# Fitting a minibinder to dihydrofolate reductase

A phenylalanine in a loop of the target offers its aromatic ring to several binder side chains at once. That target is dihydrofolate reductase from Bacillota, the enzyme that reduces dihydrofolate to tetrahydrofolate.

Target sequence: MKNLYMIVAMTEKTRAIGKNNDMLYHLPEDLKYFKQTTQGHTIVIGYNTYMSFPKRPLPNRKNIVLTRKNRVIEGVEILHSIEEVLDYAKVHSEEQIFICGGDTIYEQFMPYVSKLYLTVIEEETPVEAEAFFPEVDTDVWKKTEENPSKEWNGTTPNYTFTVWEKR

Starting minibinder, 82 residues: QYFFSQMISINFSFLSFMKEKVKESDVDKDKAKELIEEAEKYLSEGNLENFYKVLDKIKEVFEGKPLSEYVKVFEEKLGELL

The two are predicted to dock like this:
Amino acid sequence: MKNLYMIVAMTEKTRAIGKNNDMLYHLPEDLKYFKQTTQGHTIVIGYNTYMSFPKRPLPNRKNIVLTRKNRVIEGVEILHSIEEVLDYAKVHSEEQIFICGGDTIYEQFMPYVSKLYLTVIEEETPVEAEAFFPEVDTDVWKKTEENPSKEWNGTTPNYTFTVWEKR
Amino acid sequence: QYFFSQMISINFSFLSFMKEKVKESDVDKDKAKELIEEAEKYLSEGNLENFYKVLDKIKEVFEGKPLSEYVKVFEEKLGELL
């Protein structure tokens, strides 16, 4: 779908995106990039990820929460399945829609998205993780943008903002 | 993005800051310690929803005191990043 995208930060070697109750990396420039990239558009977030934000809904973006439960959240559209998100994307073809996770959501949406916003974290030794981004098949996907982070302080790993599109 | 893990880490750093401020403060240290320990328990469990509710309790219990202001400033700064 032309208006359906994914956005995530992951480690280069293992595609690690998280571990329960543990930090992978603190990337303040990635939070700014997320805001700048998604601002003015639509975001789709799993319930647990949405509830992890200290302020909700995220400002200046349409917030859609994906949950299987019957929930009502003021100021937020609730969708209950991947099919409902796909239907939303078809009806709102003028919107840019960013899938922001959780863990299992990325694998499920991979067949349908047309663009990947991947922040790639360089690391010498892989961190221990429990959640991973799906494999990015380079026969299917090509990198169209690559912008190294401006923040280099010797205490955080290098990371690069990449954009991928289907060949 | 791995927002969940990033929120966990940021909030652990904030709790470390708060623990140090309790040592330096003229507040009811027993009550402050109790609330910070409750917050840390929820954070360790990955229960950010209830963690934020405990931060709300800190703001209410210590209204007009530095501990409440620290929470307000932290939440404002974190909200500006998102």

The ring belongs to target Phe53, and the binder's Phe3, Met7, Tyr52 and Leu82 gather around it. The binder's N-terminal loop and first helix lie against target Ala9, Met23, Leu31 and Phe34, while its third and fourth helices meet the stretch from Met51 to Pro54. All structures and effects here come from a model that predicts and rates the interface, not from measurement.

## F3L

What happens when Phe3, in the binder's first helix, becomes leucine? The variant is predicted to bind much more tightly and becomes the current lead. Leu3 keeps the ring's contacts with target Phe34, Thr49 and Phe53, giving up Leu31. Meanwhile, binder Tyr2 reaches target Ile7 and Val8, and binder Gln6 hydrogen-bonds to Asp30. The smaller hydrophobic side chain may let its neighbors settle deeper.

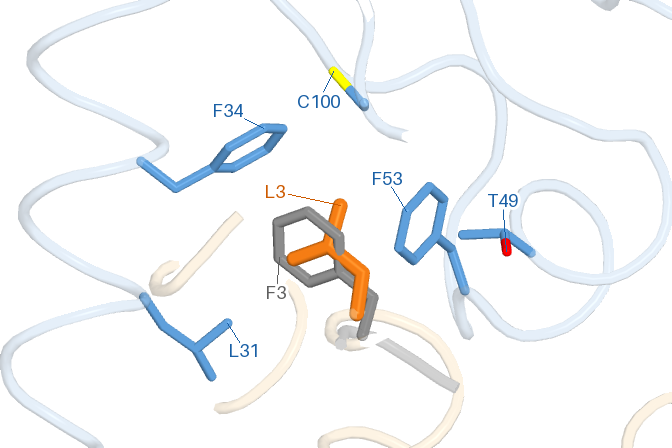
F3L beside target Leu31, Phe34, Thr49 and Phe53, with the old side chain gray, the new one orange and target residues blue. Throughout, dashed lines are the polar contacts of just the one model drawn; a bond that most other predictions lack is treated as absent in the text.

## L82N

Can asparagine stand in for the binder's terminal leucine? This change is predicted to weaken binding greatly, so Leu82 stays. Leucine rests against target Phe53 and Leu58 while its backbone hydrogen-bonds to Arg61. The variant cannot be placed reliably, but a polar amide is plausibly a poor partner for that hydrophobic patch.

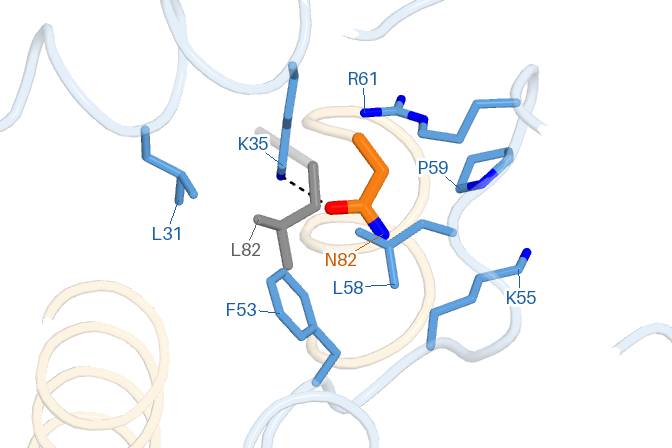
L82N with target Phe53, Leu58 and Arg61.

## M7N

How does asparagine fare in place of Met7, in the first helix? It is computed to be strongly unfavorable and is dropped. Methionine spans target Leu31, Ser52 and Phe53. With no trustworthy structure for the variant, we can only infer that a short, polar side chain leaves this space poorly filled.

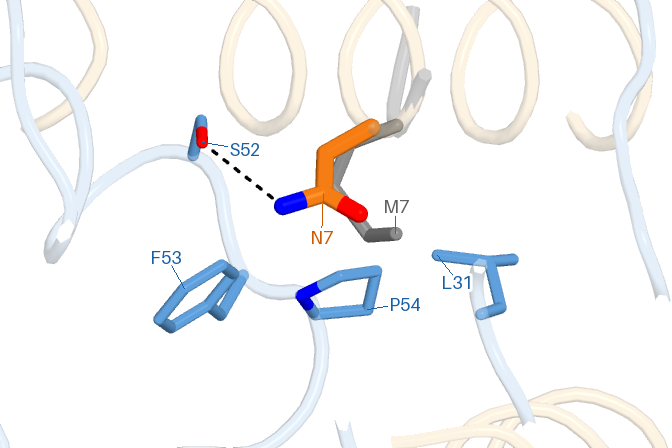
M7N among target Leu31, Ser52, Phe53 and Pro54.

## Q1L, F4H and Q6I

What if the binder's N-terminal region takes Q1L, F4H and Q6I together? The variant is predicted to bind far more weakly than the current lead. Binder Gln1 and Gln6 hydrogen-bond to target Thr49 and Asp30, respectively, and Phe4 covers target Asn48, Thr49 and Ser52. Their replacements merely graze the enzyme. Lost polar bonds and looser packing could both contribute, and no single change can be blamed.

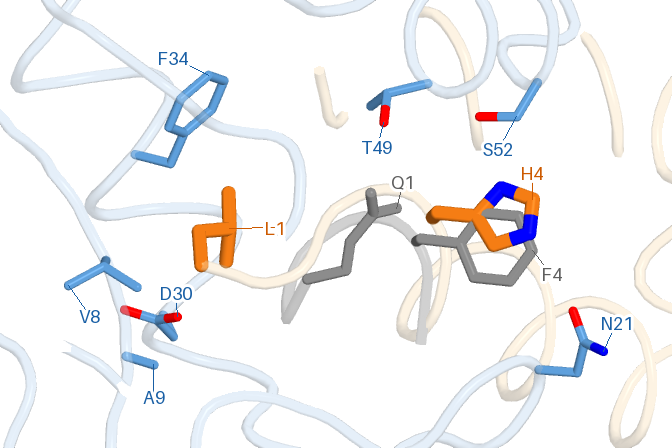
Q1L and F4H near target Asn21, Thr49 and Ser52, with the old binder laid onto the new pose.

## Q1K, E45I and E49L

Does Q1K help alongside E45I in the second helix and E49L in the third? The combination is predicted to weaken binding and is set aside. Lys1 hydrogen-bonds to target Asn20 instead of Thr49, and binder Tyr2 loses target Ile7. Ile45 only brushes target Asn21, and Leu49 meets Met51 as glutamate does, so the added hydrophobic surface seems to buy little.

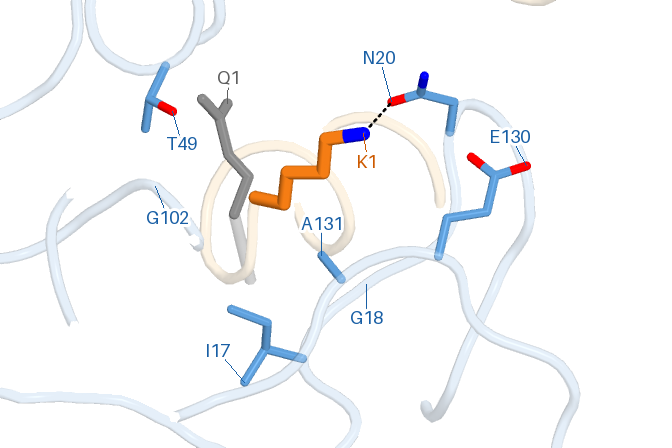
Q1K with target Asn20, Thr49 and Gly102.

## L48M

Is there any difference between leucine and methionine at position 48, in the third helix? Methionine is predicted to strengthen binding, and L48M joins F3L in the current lead. Both side chains lie against target Ser52, so the contacts do not explain the gain. Perhaps an unbranched, flexible chain follows this surface more closely.

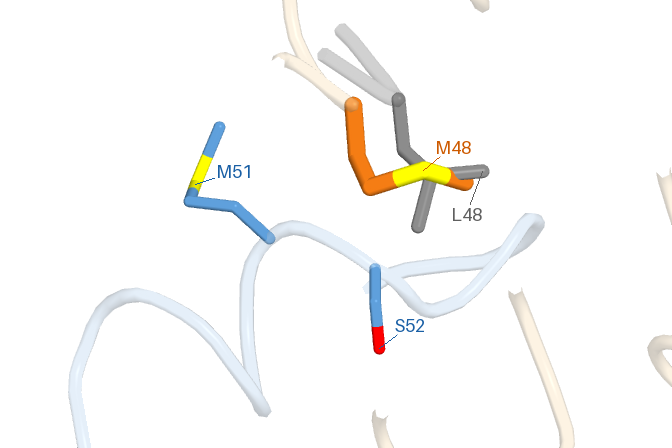
L48M beside target Met51 and Ser52.

## Q1Y

What does tyrosine do at the binder's first position? It is computed to be unfavorable, and glutamine remains. In the current lead, Gln1 only skims target residues including Ile17, Thr49 and Asp103. Tyr1 settles against target Gly18, Gly102 and Ala131, so firmer local contact need not improve the interface. The source of the penalty is unclear.

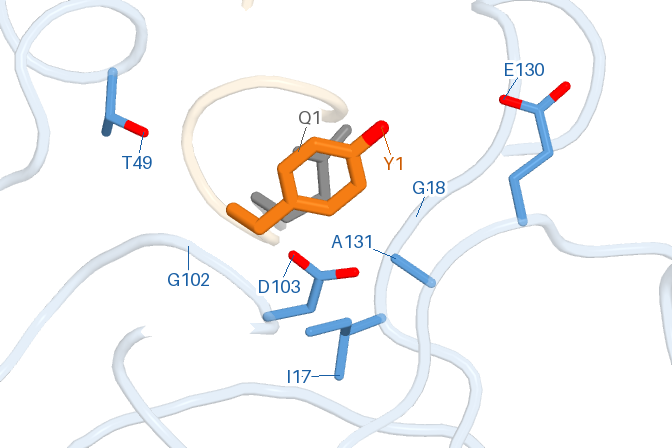
Q1Y among target Gly18, Gly102 and Ala131.

## S5K

And if Ser5, in the first helix, grows into lysine? The variant is predicted to bind more weakly and is not kept. Serine hydrogen-bonds to the backbone of target Lys19, whereas lysine leans on Gly18. Binder Ser9 also loses target Met23, suggesting that the longer side chain disturbs how the helix sits.

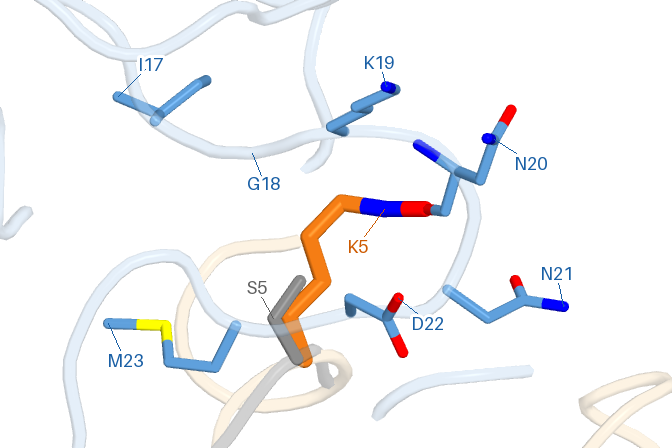
S5K with target Gly18, Lys19 and Met23.

## Q1Y, L3F and E76D

How do Q1Y and L3F combine with E76D in the fourth helix? Together they are predicted to weaken binding sharply, leaving the current lead in place. Tyr1 makes only glancing contact, and Phe3 regains target Leu31 but loses Thr49. Asp76 forms a salt bridge with target Lys55, and binder Tyr2 gains a hydrogen bond to Asp30. These gains apparently cannot offset Tyr1 and Phe3, each disfavored in an earlier single comparison.

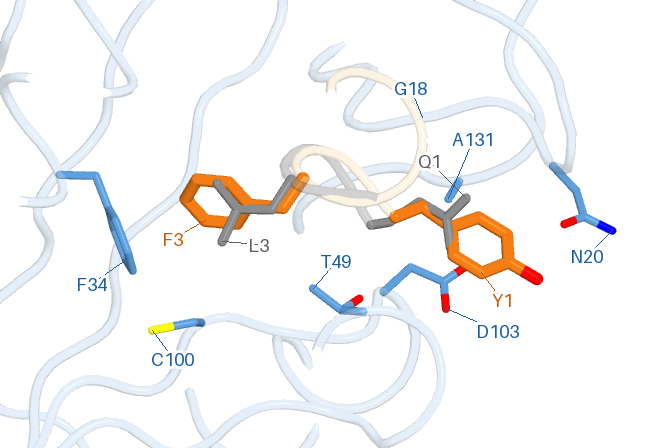
Q1Y and L3F with target Phe34, Thr49 and Asp103.

## M48I

Would isoleucine serve in place of the binder's Met48? The change is computed to be unfavorable, so methionine stays. Target Ser52 is again the partner, and the contacts offer no explanation. Both leucine and isoleucine now trail methionine, which fits a preference for an unbranched chain.

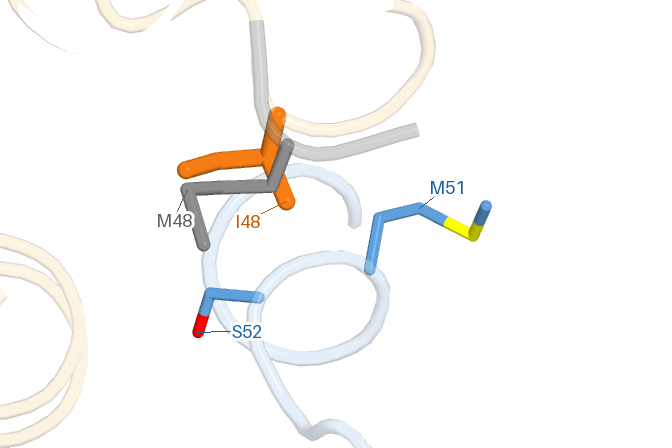
M48I beside target Met51 and Ser52.

## M7F, E75L and E76W

What comes of adding hydrophobic bulk through M7F, E75L and E76W? This variant is predicted to bind much more weakly and is discarded. Phe7 keeps target Phe53 and reaches Pro54 but abandons Leu31 and Ser52. In the fourth helix, the glutamates lightly touch target Pro54 and Lys55, while their replacements find no stable partner. Target Leu31 also passes from binder Leu81 to Leu82. The cost could arise in either helix.

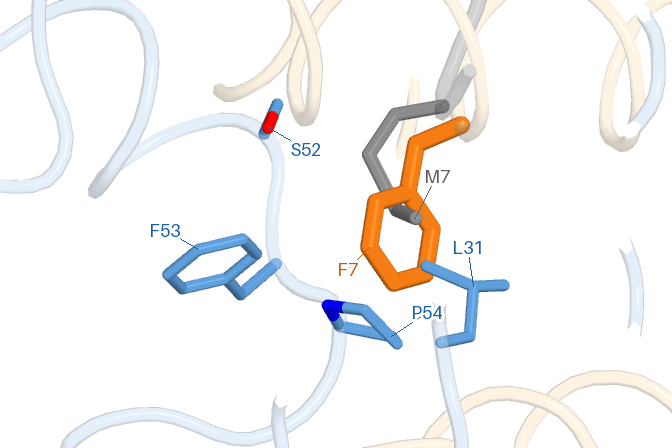
M7F among target Leu31, Ser52, Phe53 and Pro54.

## Q1Y, S5I and M7L

Does the binder accept Q1Y, S5I and M7L at once? The set is computed to be highly unfavorable and goes no further. Tyr1 meets target Gly102, Ile5 trades the Lys19 hydrogen bond for contact with Gly18, Asp22 and Met23, and Leu7 shifts from target Leu31 to Pro54. Binder Leu3 and Phe4 lose target Thr49 and Asn48, respectively. Despite some new contacts elsewhere, the first helix may be less well seated.

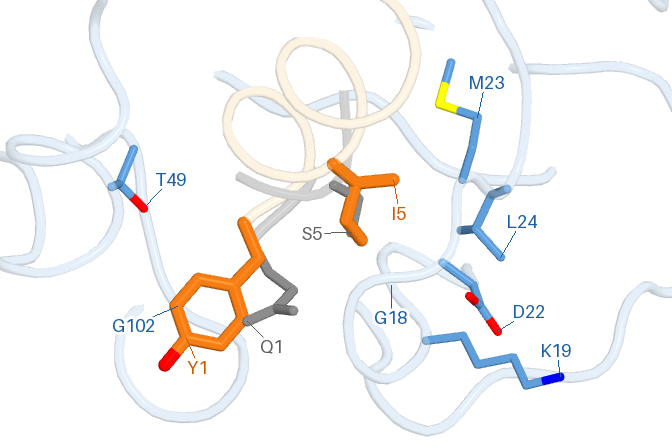
Q1Y and S5I with target Gly18, Lys19, Met23 and Gly102.

## E76R, L78Y and E80Y

How does the fourth helix respond to E76R, L78Y and E80Y? They are predicted to weaken binding substantially, and none is kept. Tyr78 retains target Pro54, and Tyr80 retains the backbone hydrogen bond to Lys35. Arg76 loses glutamate's faint contact with target Lys55. The contacts explain little, though removing negative charges near these lysines could be costly.

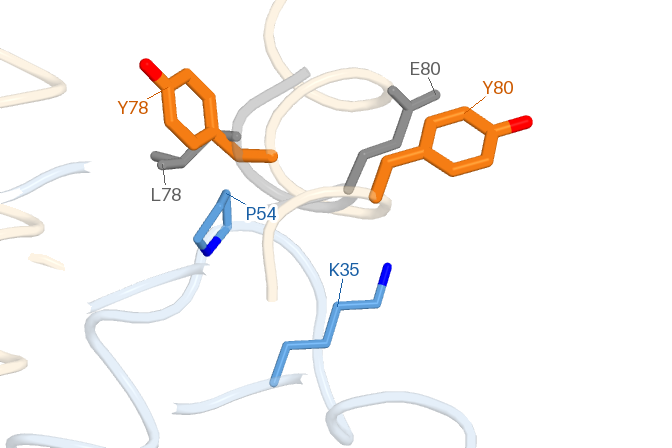
E80Y and L78Y with target Lys35 and Pro54.

## Y2S, E76D and L81A

What if side chains shrink at both ends, through Y2S, E76D and L81A? The variant is predicted to bind more tightly, and all three changes enter the current lead. Ser2 gives up tyrosine's packing against target Ile7, Val8 and Ala9, keeps the backbone bond to Ile17, and hydrogen-bonds to Asp103. Binder Gln1 now bonds to the backbones of target Ala9 and Tyr25, possibly using room the ring vacates.

Asp76 again forms its salt bridge with target Lys55, while Ala81 and binder Gln6 ease away from Leu31. The new polar bonds may outweigh the lost packing, but the credit belongs to the whole set.

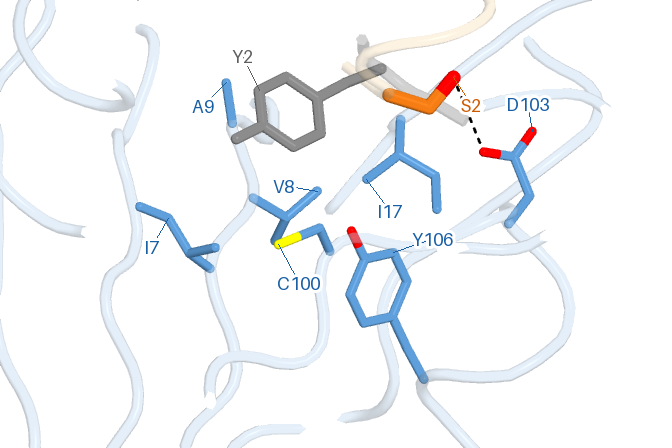
Y2S with target Ile7, Val8, Ala9, Ile17 and Asp103.

## S5Y

Is there room for tyrosine at binder position 5? Predicted binding is about the same, and the current lead keeps serine. By now Ser5 lacks its bond to target Lys19 and sits only loosely against that region. Tyr5 lies along target Ile17, Gly18 and Lys19 and hydrogen-bonds to Asp103. Bulk is evidently tolerated in this setting, though why the added contacts bring no gain is unclear.

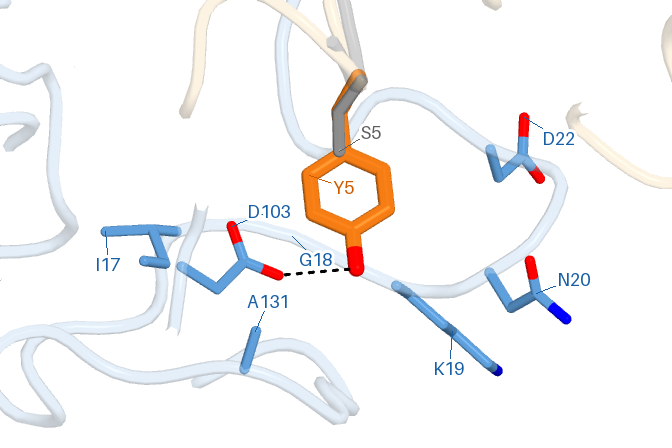
S5Y with target Ile17, Gly18, Lys19 and Asp103.

## L3Y, I8Q and L82V

What follows from L3Y and I8Q in the first helix, with L82V at the C-terminus? The combination is predicted to weaken binding and is not adopted. Tyr3 keeps target Phe34 but leaves Thr49 and Phe53 for Ile7, Val8 and Cys100. Gln8 loses isoleucine's contact with target Asn21. The shorter Val82 holds target Phe53 and Arg61 but misses Leu58. Any of these losses could matter.

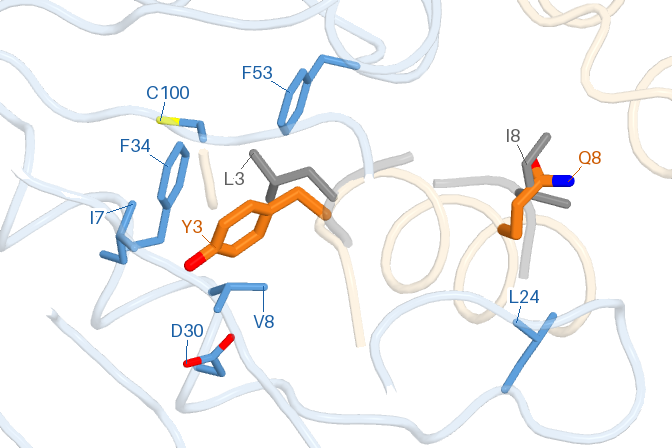
L3Y and I8Q with target Ile7, Val8, Leu24, Phe34 and Phe53.

## The resulting design

The best design carries Y2S, F3L, L48M, E76D and L81A. It is predicted to bind far more tightly than the starting binder, with a confidently modelled interface.

Final sequence: QSLFSQMISINFSFLSFMKEKVKESDVDKDKAKELIEEAEKYLSEGNMENFYKVLDKIKEVFEGKPLSEYVKVFEDKLGEAL

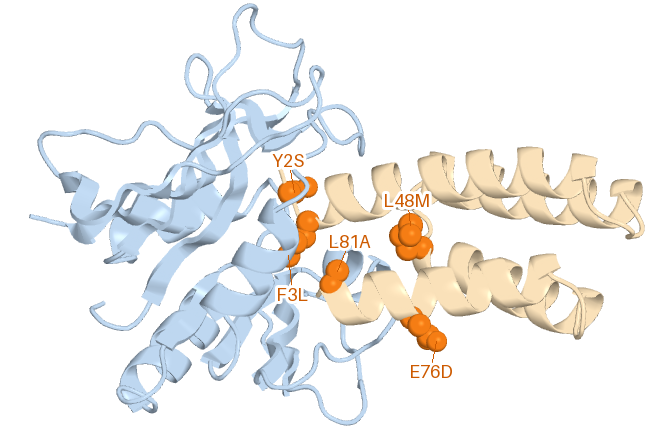
The final complex, with the target pale blue, the binder pale orange and side chains that differ from the start as orange spheres.

## What this target wants from a binder

The predictions favor nonaromatic hydrophobic side chains at key positions around target Phe53: binder Leu3 toward Phe34, Met7 toward Leu31, and Leu82 toward Leu58. They also prefer methionine at position 48, against target Ser52. Single changes support each choice. Binder Phe4, Tyr52 and Leu78 extend this packing, although none is tested alone.

Around that core, the favored design uses polar residues: Gln1 against the target backbone, a small Ser2 at Asp103, Gln6 at Asp30, and an acidic Asp76 at Lys55. The evidence here comes mostly from combined changes and is less certain.

The predictions argue against asparagine at binder positions 7 and 82, aromatic rings at 1 and 3, branched chains at 48, and lysine at 5. Overall, they favor side chains matched to the available space, since extra bulk and extra contacts often bring no computed gain.